The starting design is an antibody Fv set against SoxR, a redox-sensitive transcriptional activator from Xanthomonas.

Target sequence: MQRELSVGEVAKRSGVAVSALHFYERKGLISSLRTAGNQRRYARDVLRRIAVIRVAQRLGVPLQQVLDAFSVLPDQRTPTRAEWARMSARWRSE

Starting design: VH: QVQLKQSGPGLVQPSQSLSITCTVSGFSVTDKYTHWVRQSPGKGLEWLGVISGGGTTGYNTPFTSRLSINKDNSKSQVFFKMNSLQSNDTAIYYCARPPYGSPHLMAYWGQGTLVTVSA VL: DILLTQSPVILSVSPGERVSFSCRASQSVDILLHWYQQRTNGSPRLLIKYMFISSSGIPSRFSGSGSGTDFTLSINSVESEDIADYYCQQGFGDPLTFGAGTKLELK

Predicted starting complex, target first:
Amino acid sequence: MQRELSVGEVAKRSGVAVSALHFYERKGLISSLRTAGNQRRYARDVLRRIAVIRVAQRLGVPLQQVLDAFSVLPDQRTPTRAEWARMSARWRSE
Amino acid sequence: QVQLKQSGPGLVQPSQSLSITCTVSGFSVTDKYTHWVRQSPGKGLEWLGVISGGGTTGYNTPFTSRLSINKDNSKSQVFFKMNSLQSNDTAIYYCARPPYGSPHLMAYWGQGTLVTVSA
Amino acid sequence: DILLTQSPVILSVSPGERVSFSCRASQSVDILLHWYQQRTNGSPRLLIKYMFISSSGIPSRFSGSGSGTDFTLSINSVESEDIADYYCQQGFGDPLTFGAGTKLELK
């Protein structure tokens, strides 16, 4: 069973500021839920999602397009490496 | 395809406890949040609480003293228990699961368990 | 708690008409506003997530729009299978909260 991450742990491991994580969350790009202790907790796979968001930002992809792209990924399981790669390739073709 | 099946009693006497089991199938092995929501004529849809894949719980404040959510990952089951039921706890109780990456919304719902609390 | 106020309580329309459902939040929830459909004797069904994004399998006639506190779900041409109650739900605050719903019925 994977342990959830705090916002501080996500910031440290992803290399983005806590304020950026809150911004991504308010835009729906990452998500958390408050649990015991009223603290935001993130599933560990959020780290891959943040990495993809950073690639998109570097390439100038509007965040709405990133959100749309995330919506077509399978939502019953973690996306495969190939699925993430196809999303990034689409952005680079512009 | 994700499916959530609920079990539990339909008629409960006042001051008794309610227990509902939600059995989940069709999942990957990743973290699995399970929400509990009830629906009543007086209060509509009301979020009760959640349990994370790691077993961490969060409860809506009015229910913290009498609600307990637990799970058994080996059986893909989530257990809802609420104590001290009264007539205003009469409702349809749902378990629900978010889609991957979005723990604050509910994409998959159980069929609901109608709970009637009678005098 | 973040209050979601839905209006009207009941919408009565003819098949083929465009209809809109209103949801207003007591504070900004950014785009973290989601819409559900519930048919008689059914469980809620996720329609629109993050204000704009259709859930898997949702007909294209459903769309969402809004800003921070004012949100709209639209059906551009109502069909008989759209008869249901419609709920908004916010994911911004703790606890999660739902609106009281709008009932859609045919004339």

All structures and binding outcomes here are predictions, with no experimental measurements behind them. Numbering runs sequentially along each chain, and binder residues are marked VH or VL.

VH Tyr33, His35, Val50 and Pro103 gather around the target's Leu33, while the second VH loop reaches Glu4, Thr35 and Ala36. In the third loop, VH Tyr100 lies along the target's Asp75 to Pro79 segment and hydrogen-bonds to Asp45. VL meets the helical residues Arg26, Lys27, Leu67 and Ser71, and also Arg34. This design is the first template, the running best on which each trial is built.

## Trial 1: VH Y33L and G58R

With VH Y33L and G58R together, predicted affinity falls sharply. In the template, VH Tyr33 rests against the target's Leu33, and VH Gly58 only grazes Thr35 and Ala36. The variant cannot be placed reliably on the target, so its contacts are unknown. Losing the aromatic ring or crowding in an arginine could each be responsible.

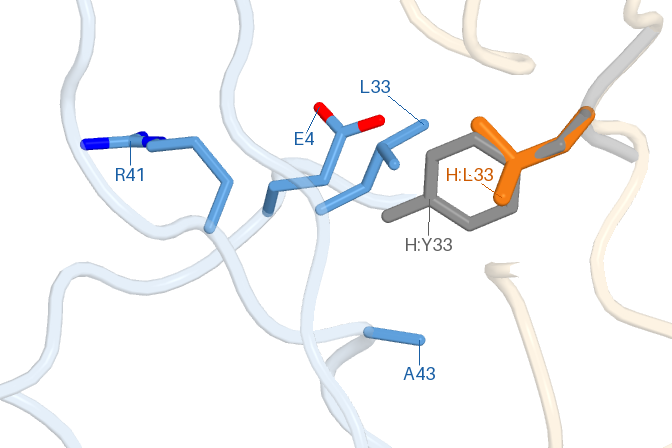
VH Y33L, laid onto the template's pose near target Glu4, Leu33, Arg41 and Ala43, with the old side chain gray, the new one orange and target residues blue. Dashes in these pictures mark polar contacts in a single prediction; some don't hold up in repeat predictions, and the text doesn't count them.

## Trial 2: VH Y108R

VH Y108R leaves predicted affinity about the same. Tyrosine at this third-loop position hydrogen-bonds to the target's Asp75 and touches Gln76. Arginine keeps only the Gln76 contact, forming no salt bridge despite the nearby acid, while VH Thr56 gains a hydrogen bond to Glu4. The tyrosine's bond appears dispensable, but the template stays as it is.

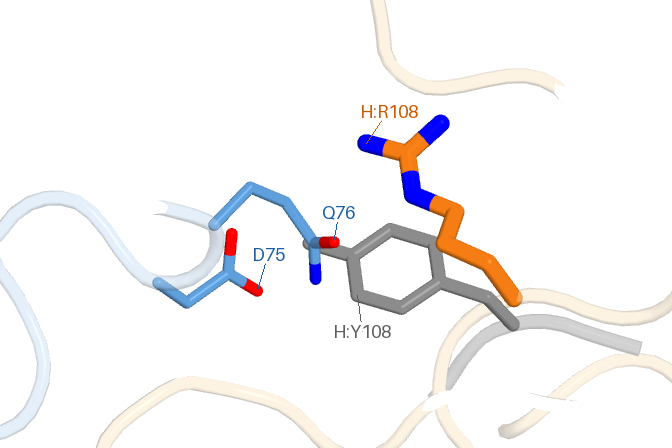
VH Y108R beside target Asp75 and Gln76.

## Trial 3: VL D30E and S56K

The combination of VL D30E and S56K is expected to enhance affinity. In the first VL loop, Glu30 still touches the target's Arg26 but lacks the salt bridge that aspartate made. In the second, Lys56 reaches the target's Asp75, where serine had no lasting contact. A long, positive side chain plausibly suits that acidic spot, though neither replacement can be credited separately. Both enter the template.

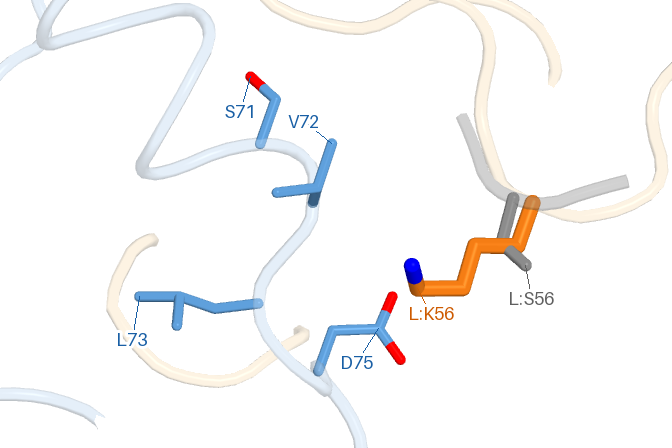
VL S56K near target Ser71, Val72, Leu73 and Asp75.

## Trial 4: VH G54W

For VH G54W, the predicted effect is neutral. The glycine backbone hydrogen-bonds to the target's Glu4. Tryptophan instead bonds to the backbone of Gln2 and spreads over Gln2, Arg3 and Glu4. There is evidently room for a large ring, but covering this polar, possibly mobile end of the chain seems to add little. Glycine stays.

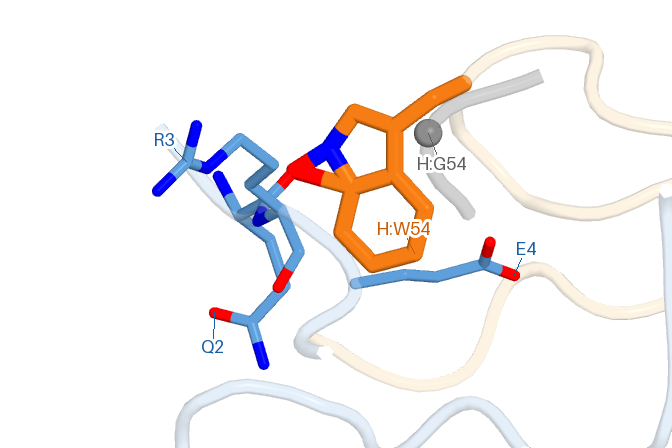
VH G54W with target Gln2, Arg3 and Glu4.

## Trial 5: VH T56E and G101H

The variant carrying VH T56E and G101H is expected to be a much weaker binder. In the template, VH Thr56 lies against the target's Thr35 and Ala36, and the VH Gly101 backbone bonds to Ser31. No dependable arrangement emerges for the variant. Glutamate might be repelled by the target's Glu4, or histidine might crowd the third loop, but the causes cannot be separated.

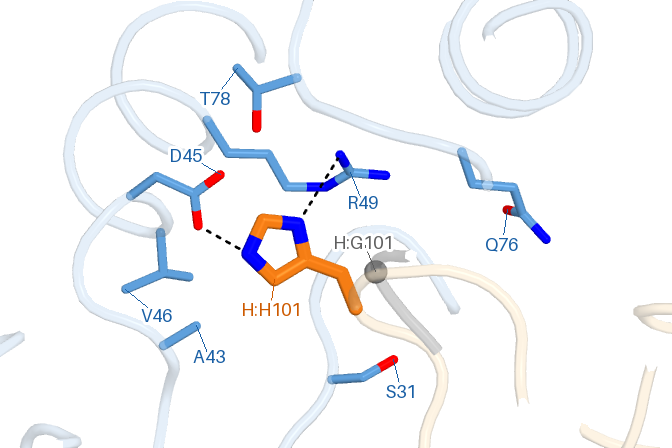
VH G101H amid target residues including Ser31, Asp45, Arg49 and Gln76.

## Trial 6: VH G101D

Predicted affinity falls with VH G101D. Aspartate trades the glycine's backbone bond to Ser31 for a salt bridge with the target's Arg49. Its neighbours adjust: VH His35 and Pro103 leave Leu33, VH Thr56 moves onto it, and VH His104 switches from Ser31 to the Ser32 backbone. VL Glu30 also pairs with Lys27. The new charge pairs apparently fail to repay the rearrangement. A loop that fits best with no side chain here would also be consistent with the histidine variant.

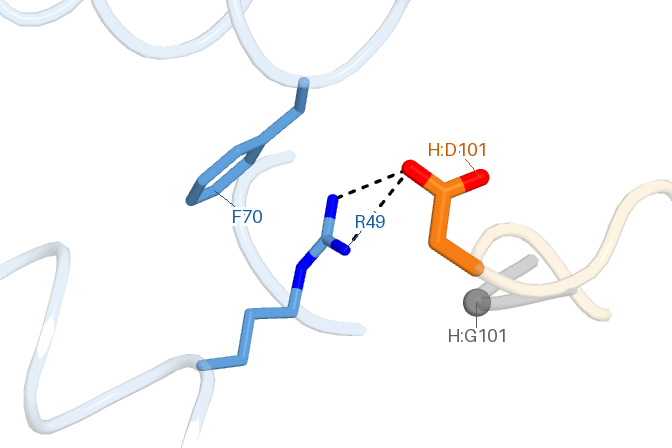
VH G101D near target Arg49 and Phe70.

## Trial 7: VL D94N

VL D94N is expected to give a stronger binder. In the template, this third-loop aspartate touches the target's Arg34 and forms a salt bridge with it. Asparagine gives up the charge, hydrogen-bonds to the Arg34 backbone and extends its contact to Thr35 and Ala36. An amide can donate hydrogen bonds as well as accept them, which may suit this stretch better than an exposed ion pair does. The replacement is carried forward.

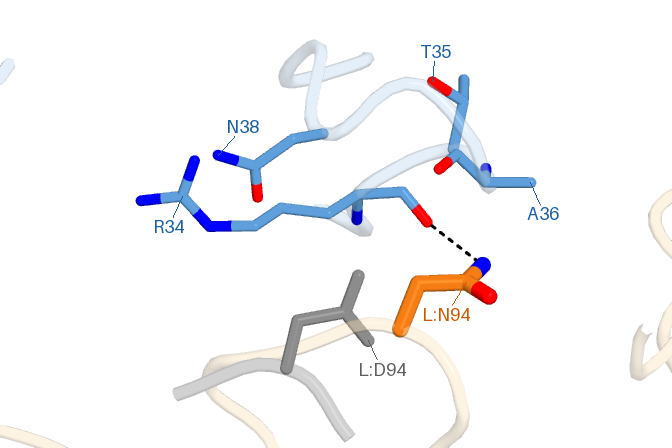
VL D94N alongside target Arg34, Thr35, Ala36 and Asn38.

## Trial 8: VH T56V

VH T56V is expected to reduce affinity greatly. In the current template, the threonine only brushes the target's Glu4; valine, similar in shape but without a hydroxyl, settles against Thr35. VL Phe92 and Asn94 both lose hydrogen bonds to Arg34, although other VL residues gain contact with Lys27, Gln64 and Leu67. The hydroxyl may help seat the Fv, but the slight local contact hardly explains so large a loss.

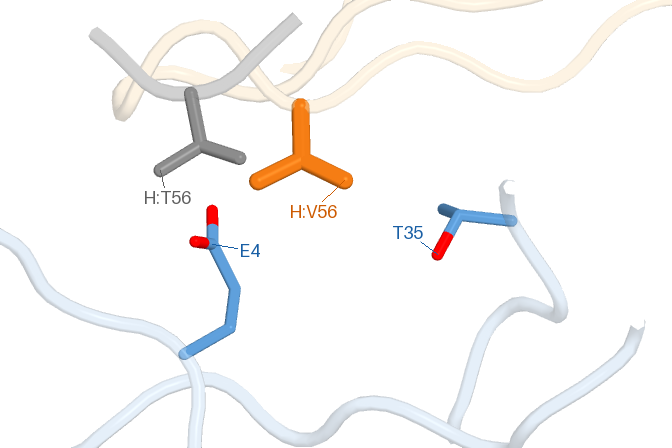
VH T56V with target Glu4 and Thr35.

## Trial 9: VH T56S and VL K49G

Pairing VH T56S with VL K49G has a strongly negative predicted effect. Serine keeps a hydroxyl and bonds to the target's Glu4. Glycine removes a VL framework lysine that lay just within reach of Asp75. VH Pro99 and Tyr100 lose, respectively, their contact and backbone bond with Asp75, and VH Val2 leaves Gln76. The lysine may support this region, though the loss of the threonine's methyl could also matter.

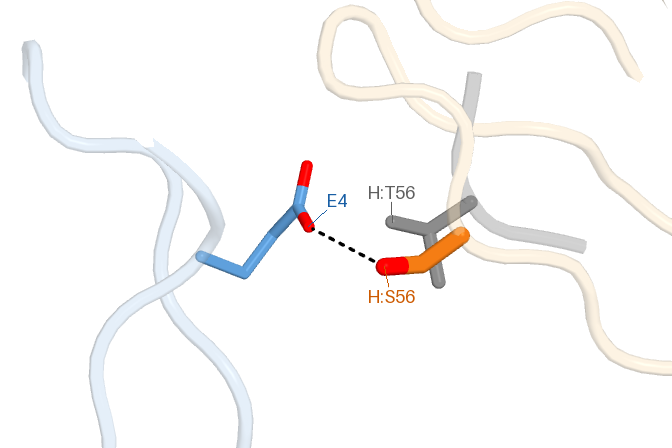
VH T56S next to target Glu4.

## Trial 10: VH F27A and P99W

Predicted affinity drops steeply with VH F27A and P99W. VH Phe27 lightly touches the target's Gln76 and Arg77, and alanine retains only a faint contact with Gln76. Tryptophan meets Asp75, as proline did. The whole Fv shifts, gaining contacts at Glu4, Thr35 and Gln64 but losing the VL hydrogen bonds to Arg34. Either original residue could be maintaining the shape of its loop.

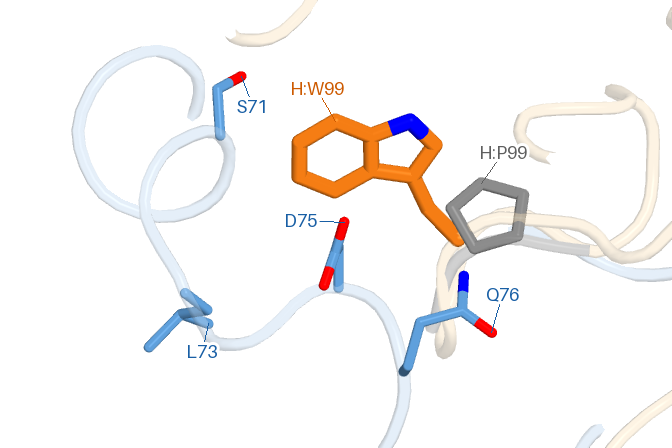
VH P99W near target Ser71, Leu73, Asp75 and Gln76.

## Trial 11: VL E30L

With VL E30L, the design is expected to be a far weaker binder. Leucine makes fuller contact with the target's Arg26 than glutamate did, yet VL Asn94 loses its bond to the Arg34 backbone and its contact with Ala36. An acid may be useful near the positive Arg26 and Lys27 even without a steady salt bridge. Glutamate remains.

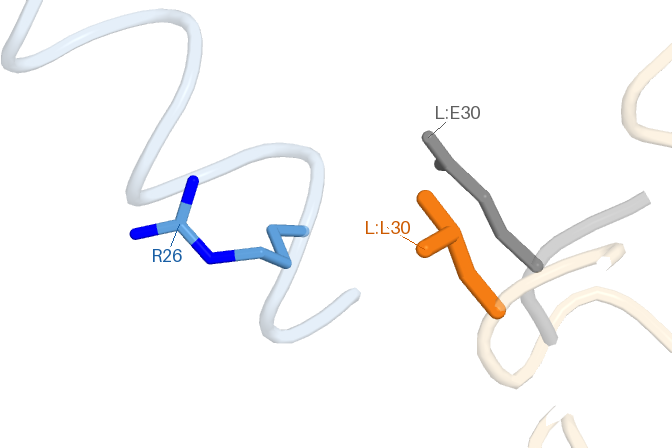
VL E30L against target Arg26.

## Trial 12: VH P103T

Predicted affinity rises with VH P103T. Proline lies against the target's Ser31, Ser32 and Leu33. Threonine gives up Leu33 but stays against both serines, bonding through its backbone to Ser31 and through its hydroxyl to the Ser32 backbone. Proline has neither a backbone NH nor a hydroxyl, which may explain the gain.

Elsewhere, VH Ser28, Val29 and Thr30 engage the target's loop at Gln76 and Thr78. VH His35 leaves Leu33, VH Tyr100 leaves Arg77, and VH Gly101 loses its bond to Ser31. Threonine joins the template.

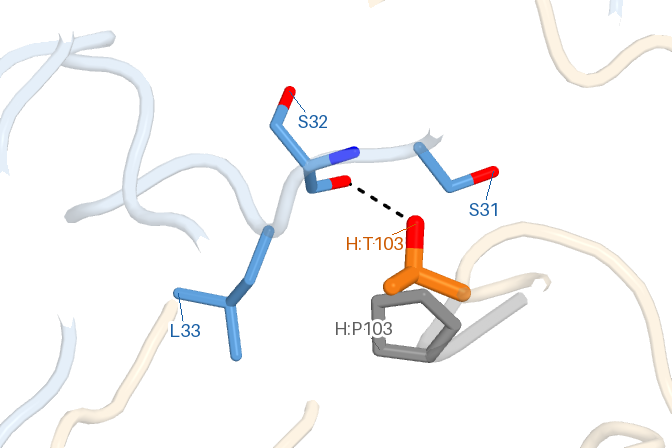
VH P103T with target Ser31, Ser32 and Leu33.

## Trial 13: VH Y100S

The predicted effect of VH Y100S is strongly negative. Tyrosine hydrogen-bonds to the target's Asp45, pairs backbone to backbone with Asp75, and fits against Thr78, Pro79 and Trp84. Serine bonds to Asp75 and the Pro74 backbone but reaches none of the other partners. VH Phe27 and Val29 also come away from Gln76. Small polar contacts seem unable to replace the ring's broad surface.

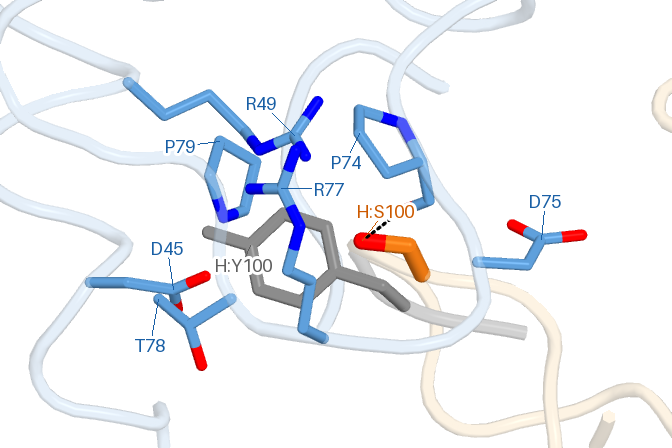
VH Y100S among target residues including Asp45, Asp75, Thr78 and Pro79.

## Trial 14: VH T103S

VH T103S is expected to reduce affinity substantially. Serine preserves the hydrogen bonds to the target's Ser31 and Ser32 and adds another to Ser31, but loses the snug fit against them. VH Ser28, Val29 and Thr30 give up contacts with Gln76 and Thr78, while VH Tyr100 and Tyr108 regain Arg77 and Gln76. Taken with proline, this suggests that the position needs both hydrogen bonding and some bulk.

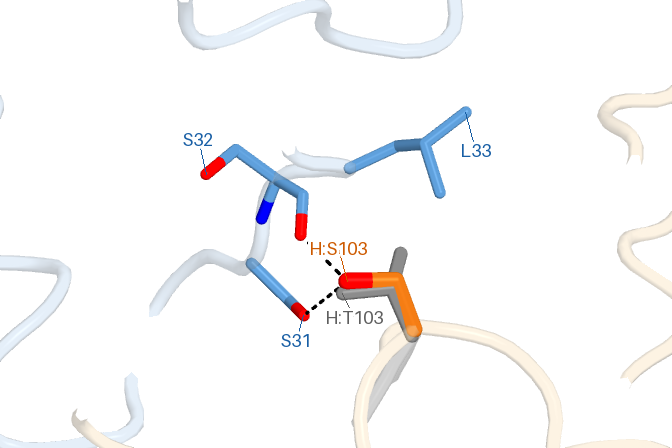
VH T103S beside target Ser31, Ser32 and Leu33.

## Trial 15: VH T56D and Y100S

Under VH T56D and Y100S, predicted affinity falls a long way. VH Thr56, which now bonds to the target's Glu4 and touches Leu33, gives way to an aspartate that meets Thr35 and forms a salt bridge with Arg41. VH Ser100 holds only Asp75. New hydrogen bonds appear at Glu4, Ala36 and Arg41, but the first VH loop again withdraws from Gln76. Y100S alone produces a large predicted loss, so the aspartate's own effect is unclear, beyond its failure to compensate.

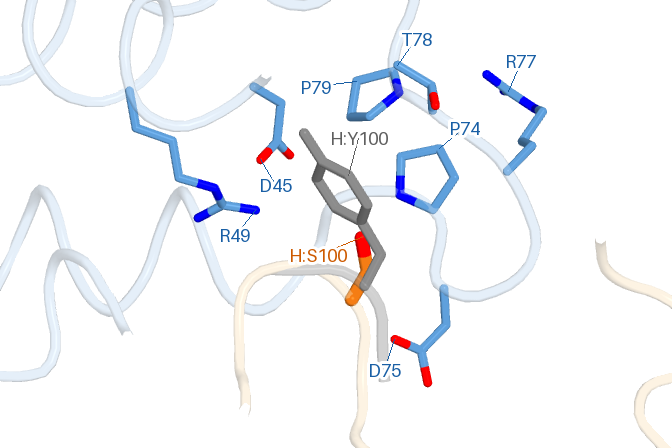
VH Y100S, from the paired variant, near target Asp45, Asp75, Thr78 and Pro79.

## The resulting design

The best design is the template from trial 12, carrying VH P103T and VL D30E, S56K and D94N. It is expected to be a much stronger binder than the starting design, and its interface is modelled with confidence.

Final design: VH: QVQLKQSGPGLVQPSQSLSITCTVSGFSVTDKYTHWVRQSPGKGLEWLGVISGGGTTGYNTPFTSRLSINKDNSKSQVFFKMNSLQSNDTAIYYCARPPYGSTHLMAYWGQGTLVTVSA VL: DILLTQSPVILSVSPGERVSFSCRASQSVEILLHWYQQRTNGSPRLLIKYMFISSKGIPSRFSGSGSGTDFTLSINSVESEDIADYYCQQGFGNPLTFGAGTKLELK

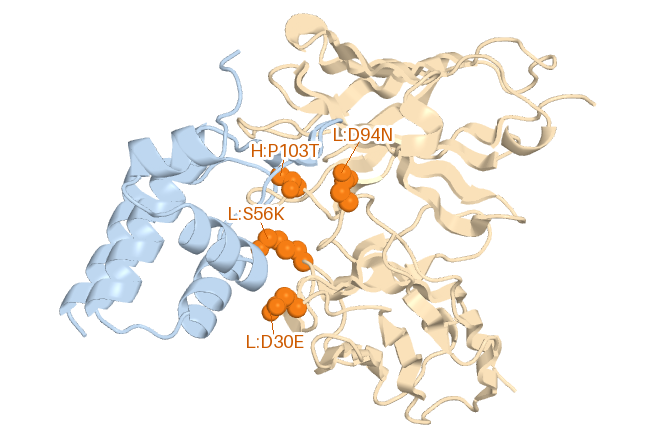
The final complex, with the target pale blue, the binder pale orange and side chains that differ from the start as orange spheres.

## What this target wants

The predictions favor a large aromatic residue at VH 100, with tyrosine spanning the target's Asp45, Asp75 to Pro79 segment and Trp84. At VH 103 they favor threonine, which both fits against and hydrogen-bonds to Ser31 and Ser32, with glycine kept at VH 101. VH Tyr33, Val50 and Thr56 cover Leu33, and every variant lacking that threonine fares much worse in prediction, though only valine is tested alone.

On VL, the predictions favor a neutral amide at 94, which ends up against Arg34 and bonded to Asn38, and an acid at 30 near Arg26. Lysine at VL 56 beside Asp75 is supported only together with VL Glu30. VH 54 and 108 tolerate the replacements tried, without predicted gain.

The predictions argue against shrinking VH 100 or 103 to serine, and against putting hydrophobic residues at VH 56 or VL 30. They also caution against pursuing a salt bridge or extra hydrogen bond at the cost of the surrounding fit.